Reading a nanobody interface on a DUF1811 protein

The target is a DUF1811 family protein from Polycladospora coralii, possibly a single domain of it. The binding site spans a helical face and a neighboring patch of strands and loops.

Target sequence: MKSYSKMDRSTLLEEIKQLKHDLTKTKENGHDFQESVLTQQLRIARSYLVDPQSITLNKRYAVEDSSHLFHVLYLNGVMAWGKWEGSNETCAIPLSSLILVDNEAAQ

Starting nanobody: QVQLQESGGGSVQAGGSLTLSCAASGYTSSLVYMGWFRQAPGKENEGVAAIKISDGKTTYADSVKGRFTISRDNAKDTVYLRMNSLKPEDTAIYYCASLAKIPYGSQLNLYWGQGTQVTVSS

Modelled complex:
């Protein structure tokens, strides 16, 4: 298993490029499991590029591929821990899944 | 929170058979897929076989079709990979992987086992 946390930025960007290529190939082959694994690995890898200080705790964020907001409570590694709108269950999503730029633009 | 524990790895002669097991524990009611990847020295991870929990649909890499069978024990949250007609090219670390549903999202959380070594000598 590759350790993204130990990569310098240029190596990490090369790995992200390889994951995107592998994902494209997998979509052509119709392998749902492999496609879903690569998709989530890409989200995790991209999360190492997110500045954790750009994320405000106790704020609700839109999330990639969801119609529900996610209330961020704390960060642990490259995961945002919190609660989906309408749920009291604490869970984690990768930092790269939080939609940060659109909220800034909507001033 | 899902933990995966592989077992059943070892050394066999070419043409032999092994069965790998992967037991899932923790919040297993959310599991959507379980499956196997392998990584040989100096090679990229290769998806080997997978099973969808809801309907039992299986998929296989072309390199293992007809030789490997994935199955699931519905009562134990355990999947098995029966590997027949093993070749030296099957030598790798085999990793169990699972995908679990996140409430209210379309993402699937990914969990990996620690890996189990399979060595096939000619």
């Amino acid at each position: 298993m590759k350790s993204y946390s130990k990569m310098d930025r240029s190596t990490l960007l090369e790995e992200i490029k390889q994951l995107k290529h592998d994902l494209t190939k997998t979509k052509e082959n119709g392998h749902d499991f492999q496609e879903s694994v690569l998709t989530q690995q890409l989200r995790i890898a991209r999360s190492y590029l997110v500045d954790p200080q750009s994320i405000t705790l106790n704020k609700r964020y839109a999330v990639e591929d969801s119609s529900h907001l996610f209330h961020v409570l704390y960060l642990n590694g490259v995961m945002a821990w919190g609660k989906w709108e309408g749920s009291n269950e604490t869970c984690a999503i990768p930092l790269s899944s939080l939609i940060l730029v659109d909220n800034e633009a909507a001033q | 929170q899902v933990q995966l524990q592989e077992s059943g790895g070892g050394s066999v002669q070419a043409g032999g058979s092994l069965t790998l097991s992967c037991a899932a524990s923790g919040y297993t009611s959310s599991l959507v897929y379980m499956g196997w990847f392998r990584q040989a020295p100096g090679k990229e991870n290769e998806g080997v076989a997978a099973i969808k929990i809801s309907d039992g649909k299986t998929t296989y890499a072309d390199s293992v079709k007809g030789r490997f069978t994935i199955s699931r024990d519905n009562a134990k949250d355990t999947v098995y990979l029966r590997m027949n007609s093993l070749k030296p090219e099957d030598t790798a670390i085999y990793y169990c992987a699972s995908l679990a549903k996140i409430p209210y999202g379309s993402q699937l959380n990914l969990y990996w086992g620690q890996g189990t070594q399979v060595t096939v000598s000619s």

Numbering runs sequentially along each chain, not by an antibody scheme. At the start, the nanobody's framework and loops cover target Phe33 and Val37, while its CDR3 loop also reaches target Gln40 and Trp84. All structures and outcomes here are computer predictions, and none has been checked by experiment. Each round changes the baseline, the best nanobody so far.

Round 1. What does T59Q + I102L + Y104R do to the starting design?

Result: Predicted affinity rises, and all three changes enter the baseline. In CDR2, Thr59 only grazes target His31, whereas the longer Gln59 hydrogen-bonds to the backbone of target Asp32. In CDR3, Leu102 keeps target Trp84 and trades Ile93 for Cys91. Arg104 packs on target His68 and Trp84 as tyrosine did, but exchanges a backbone hydrogen bond with Ser66 for bonds to the Glu85 and Gly86 backbone. The added bonds may help, though this round cannot apportion credit.

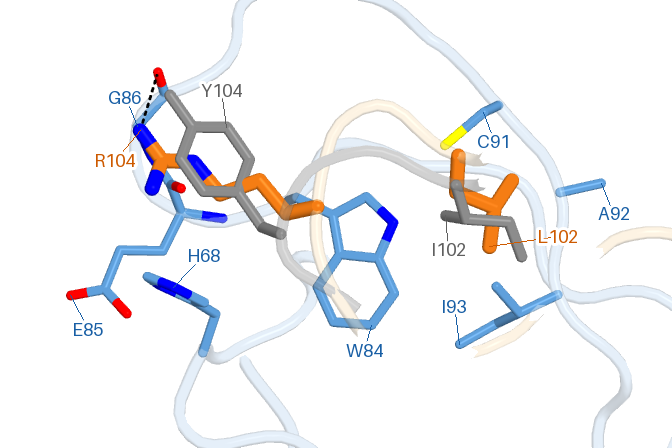
Y104R and I102L near target His68, Trp84, Gly86 and Cys91, with old side chains gray, new ones orange and target residues blue. These views use one predicted model apiece and draw its polar contacts as dashes; a bond that most other predictions lack is treated as absent in the text.

Round 2. How does G105R in CDR3 fare?

Result: Predicted affinity falls sharply. Gly105 hardly meets target Ser66 and Trp84. Arginine packs on Trp84, but binder Leu102 loses target Trp84 and Cys91, and binder Pro103 loses Glu89. The bulky side chain probably displaces its neighbors.

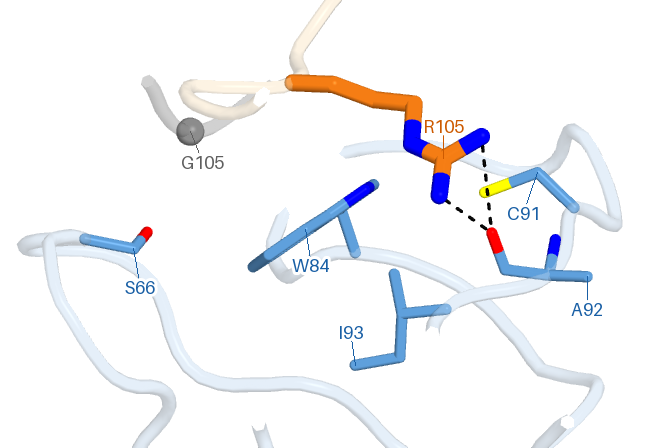
G105R beside target Ser66 and Trp84.

Round 3. What happens with S106R, one position along?

Result: The change is predicted to boost binding and is kept. Serine and arginine both merely brush target Asp65, while binder Leu102 loses Trp84 and Arg104 loses its packing on Gly86. A positive charge near aspartate could help, but the contacts do not explain the gain.

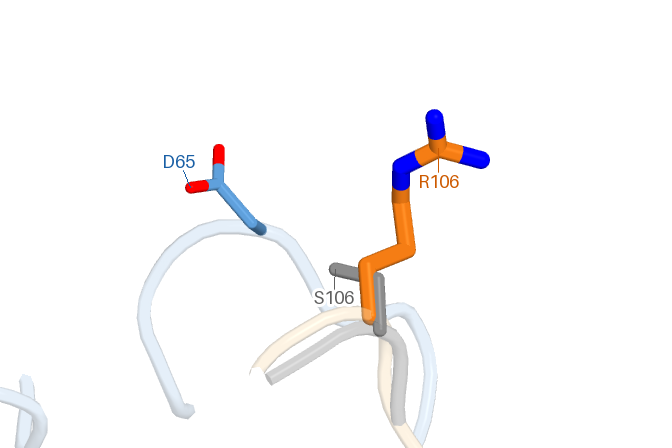
S106R with target Asp65.

Round 4. What is the effect of L108P in CDR3?

Result: The variant is far inferior by the score. Leu108 lightly touches target Ser36 and Gln40, and proline makes equally little contact with Gln40 and Arg43. Some contacts appear elsewhere, but binder Gln59 loses a bond to the target Phe33 backbone, Tyr95 loses Met1, and Leu99 loses Val37. Proline's restricted backbone may reshape the loop.

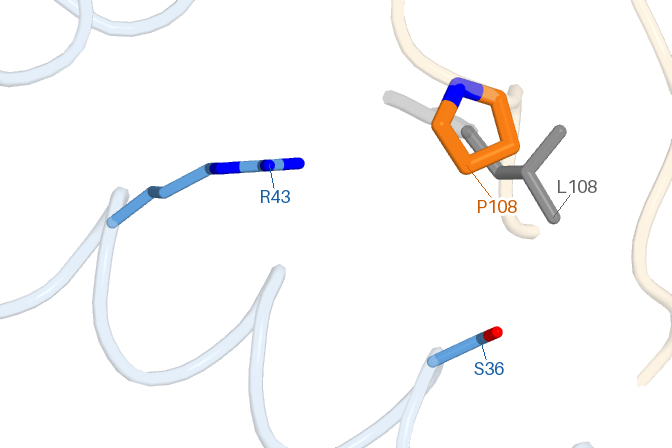
L108P near target Ser36 and Arg43.

Round 5. How does A50I + L110I compare with the baseline?

Result: Predicted affinity drops steeply, and the binder cannot be placed reliably. In the baseline, Ala50 in CDR2 packs on target Phe33, and Leu110 in CDR3 on target Val37, Gln40 and Gln41. Isoleucine branches close to the backbone and might crowd either spot.

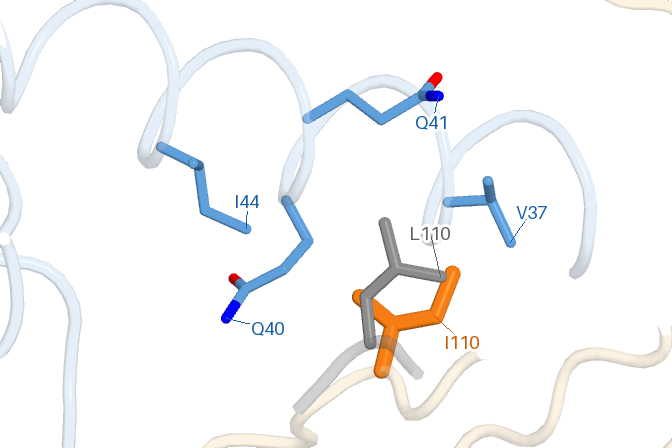
L110I with target Val37, Gln40, Gln41 and Ile44.

Round 6. What follows from Q107Y + L108T + N109D in CDR3?

Result: The trio is predicted to diminish binding greatly, leaving no dependable model of the complex. Baseline Gln107 hydrogen-bonds to target Gln40 and Ser97 and packs on Arg43, Leu108 makes little contact, and Asn109 bonds to the target Ala92 backbone. Losing the two amides could break these bonds, but no single change can be blamed.

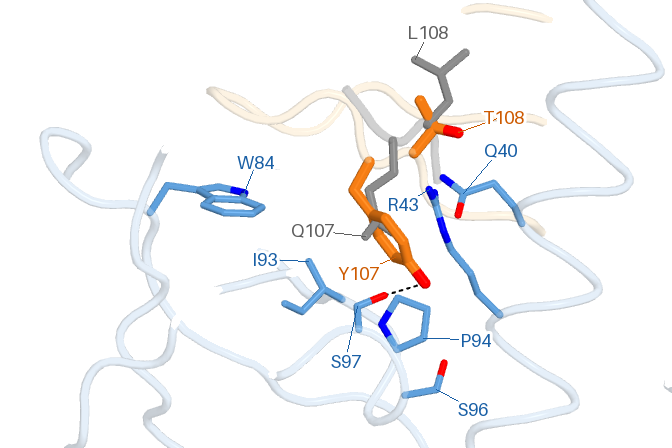
Q107Y and L108T near target Gln40, Arg43 and Ser97.

Round 7. Where does L102Y + R106P + N109M leave the design?

Result: Predicted affinity falls. Leu102 packs only on target Cys91, while tyrosine adds Ala92, Ile93 and a hydrogen bond to the Ala92 backbone. Position 106 moves from grazing target Asp65 to packing on Ser66. Met109, however, cannot make asparagine's bond to Ala92, and binder Pro103 loses target Trp84 and Cys91. These losses may outweigh the gains.

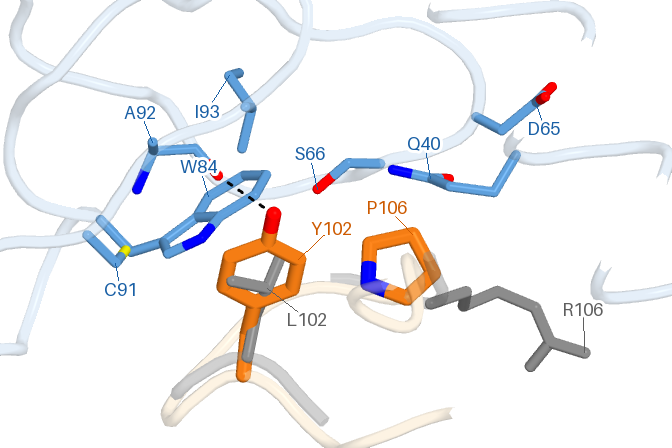
L102Y and R106P with target Asp65, Ser66, Cys91, Ala92 and Ile93.

Round 8. How does Y33A + G105R turn out?

Result: It is far inferior by the score, with an uncertain binding position. Binder Tyr33 in CDR1 packs on target Phe33, and alanine removes that aromatic ring. Since G105R is costly alone, the value of Tyr33 remains unresolved.

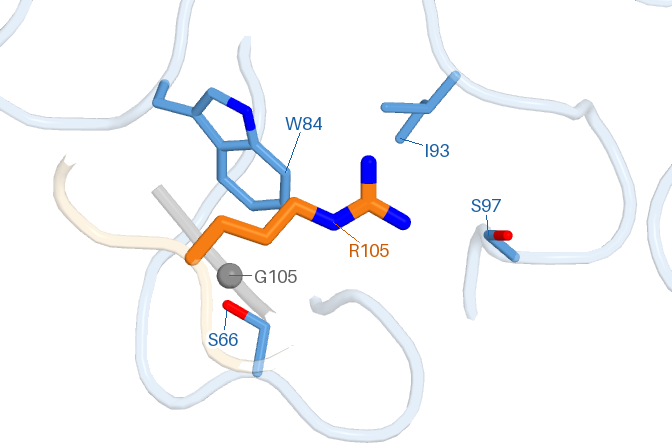
G105R near target Ser66, Trp84 and Ile93.

Round 9. What does R104Y, a return to the starting residue, do?

Result: The reversal is predicted to diminish binding. Tyrosine still packs on target His68 and Trp84 but lacks arginine's bond to the Gly86 backbone. Binder Gln59 also loses its bond to target Phe33, and Pro103 its packing on Glu89. Arginine's flexible, hydrogen-donating side chain seems to suit this target loop better.

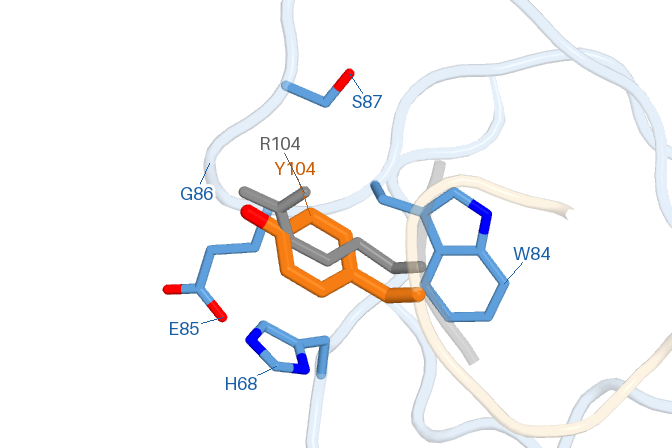
R104Y with target His68, Trp84 and Gly86.

Round 10. What comes of G35R + G105R?

Result: Predicted affinity plunges, and no trustworthy binding arrangement emerges. Binder Gly35 in CDR1 just reaches target Phe33, where arginine would bring bulk and charge to a largely nonpolar patch. G105R could account for the decline by itself, however.

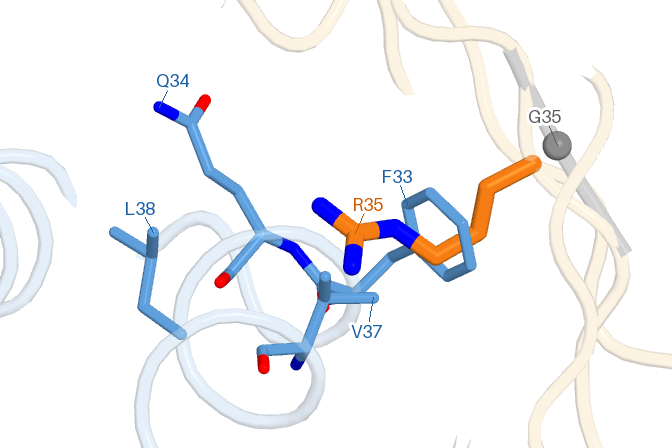
G35R laid onto the baseline's pose, with target Phe33, Gln34, Val37 and Leu38.

Round 11. How does P103S + R104Y + R106L perform?

Result: This set is predicted to diminish binding substantially. Pro103 packs on target Trp84, Glu89 and Cys91, whereas serine offers only a hydrogen bond to Glu89. Tyr104 retains the Gly86 backbone bond here and adds packing on target Gly86 and Ser87, so that bond alone cannot explain the preference for arginine. Leu106, like arginine, scarcely touches target Asp65. Binder Gln59 and Gln107 lose bonds to target Phe33 and Gln40, and Leu110 loses Gln41, suggesting a wider shift.

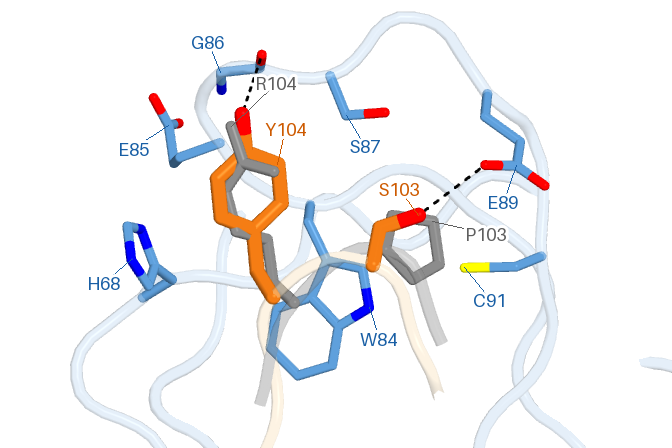
R104Y and P103S near target His68, Trp84, Glu89 and Cys91.

Round 12. What is the effect of L108I?

Result: Predicted affinity falls a long way, and the binder's placement becomes unreliable. Leu108's faint contacts with target Ser36 and Gln40 do not explain this. Together with the proline result, it suggests that leucine supports the shape of CDR3.

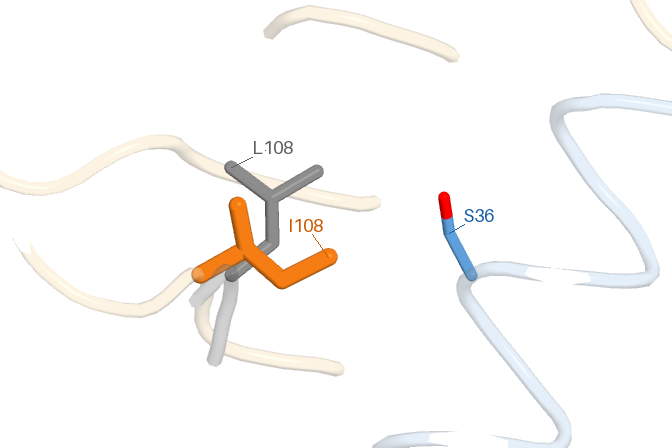
L108I beside target Ser36.

Round 13. How does Q59T + R104Y + Q107G fare?

Result: By the score it is greatly inferior, and no clear complex is predicted. Baseline Gln59 packs on target His31 and bonds to the Asp32 and Phe33 backbone, which threonine may be too short to reach. Glycine removes the side chain through which Gln107 meets target Gln40, Arg43 and Ser97. R104Y is unfavorable alone, and the other two changes' shares are unknown.

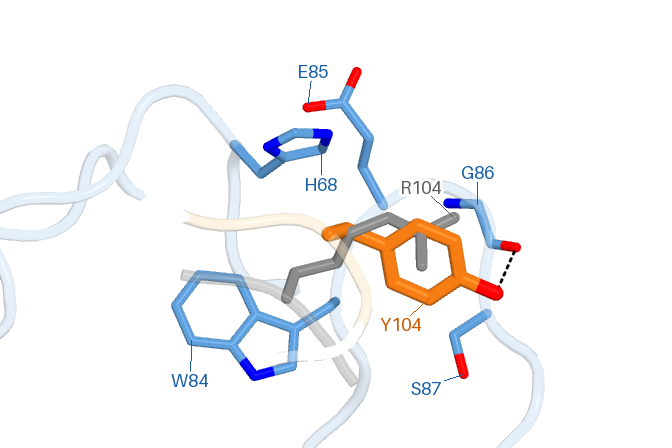
R104Y near target His68, Trp84, Glu85 and Gly86.

Round 14. What happens with L99F + L102R in CDR3?

Result: The pair is predicted to diminish binding severely, with the docking left in doubt. Leu99 fits against target Phe33, Ser36 and Val37, and Leu102 against Cys91. Phenylalanine may be too large for the first spot, or arginine too polar for the second.

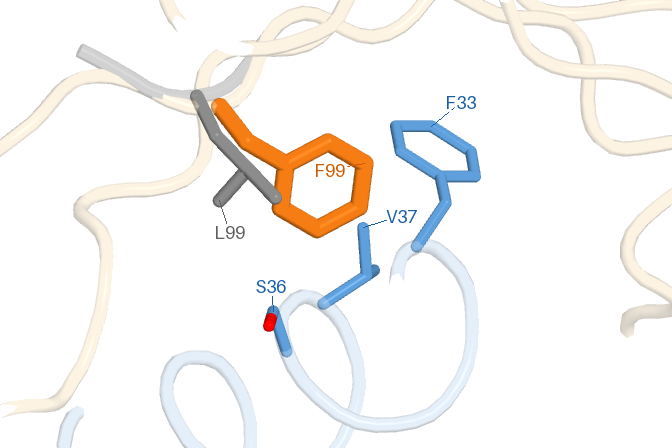
L99F overlaid on the baseline's pose, with target Phe33, Ser36 and Val37.

Round 15. What does Y27I + L102Y do?

Result: Predicted affinity rises, and both changes are carried forward. In CDR1, Tyr27 grazes target Glu89, and isoleucine makes no lasting contact. Position 102 goes from touching target Cys91 alone to covering Trp84, Cys91, Ala92 and Ile93, with a bond to the Ala92 backbone. Binder Gln1 gains a bond to the target Thr90 backbone, and Pro103 trades Cys91 for Ser87. The broad tyrosine ring plausibly helps, which would put round 7's loss on its other changes, but L102Y is never tested alone.

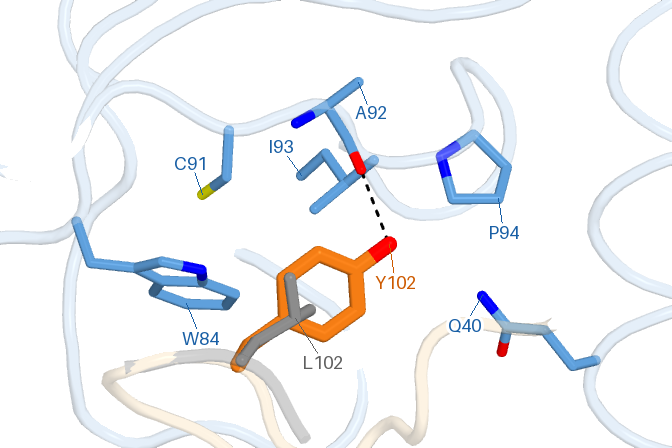
L102Y with target Trp84, Cys91, Ala92 and Ile93.

Round 16. How does L110H compare with the baseline?

Result: Predicted affinity falls heavily, and the model cannot settle on a binding position. Leu110 packs on target Val37, Gln40 and Gln41. Histidine's flat, polar ring is probably a poor substitute against that helix.

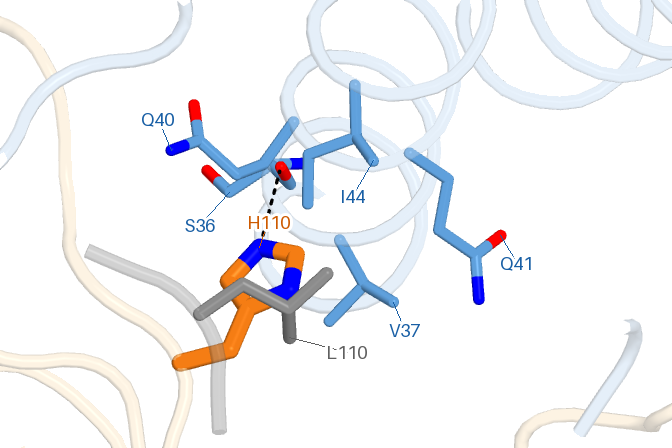
L110H with target Val37, Gln40 and Gln41.

The best design overall comes from round 15 and carries Y27I + T59Q + L102Y + Y104R + S106R, with position 102 having passed from isoleucine through leucine to tyrosine. It is far superior to the start by the score, and its interface is predicted with confidence.

Final nanobody: QVQLQESGGGSVQAGGSLTLSCAASGITSSLVYMGWFRQAPGKENEGVAAIKISDGKTQYADSVKGRFTISRDNAKDTVYLRMNSLKPEDTAIYYCASLAKYPRGRQLNLYWGQGTQVTVSS

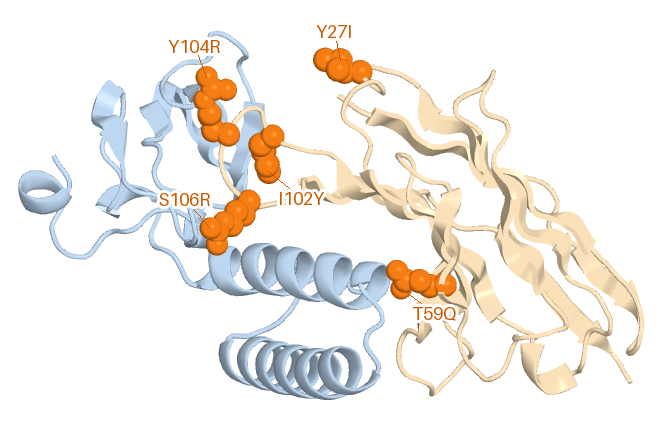
The whole final complex, with the target pale blue, the binder pale orange and side chains that differ from the start as orange spheres.

The predictions favor nonpolar cover for target Phe33 and Val37, supplied by binder Tyr33, Phe37, Ala50, Leu99, Leu110 and Trp112. Around target Trp84, they favor a tyrosine ring at binder position 102, proline at 103 and arginine at 104. Glutamines at 59 and 107 provide hydrogen bonds to the target's Asp32 and Phe33 backbone and to Gln40 and Ser97. Several of these preferences rest only on contacts or combined changes.

Single changes give firmer support for arginine at binder positions 104 and 106, glycine at 105, and leucine at 108 and 110. They argue against tyrosine at 104, arginine at 105, proline or isoleucine at 108, and histidine at 110. Even CDR3 residues that hardly touch this target can matter greatly to predicted binding.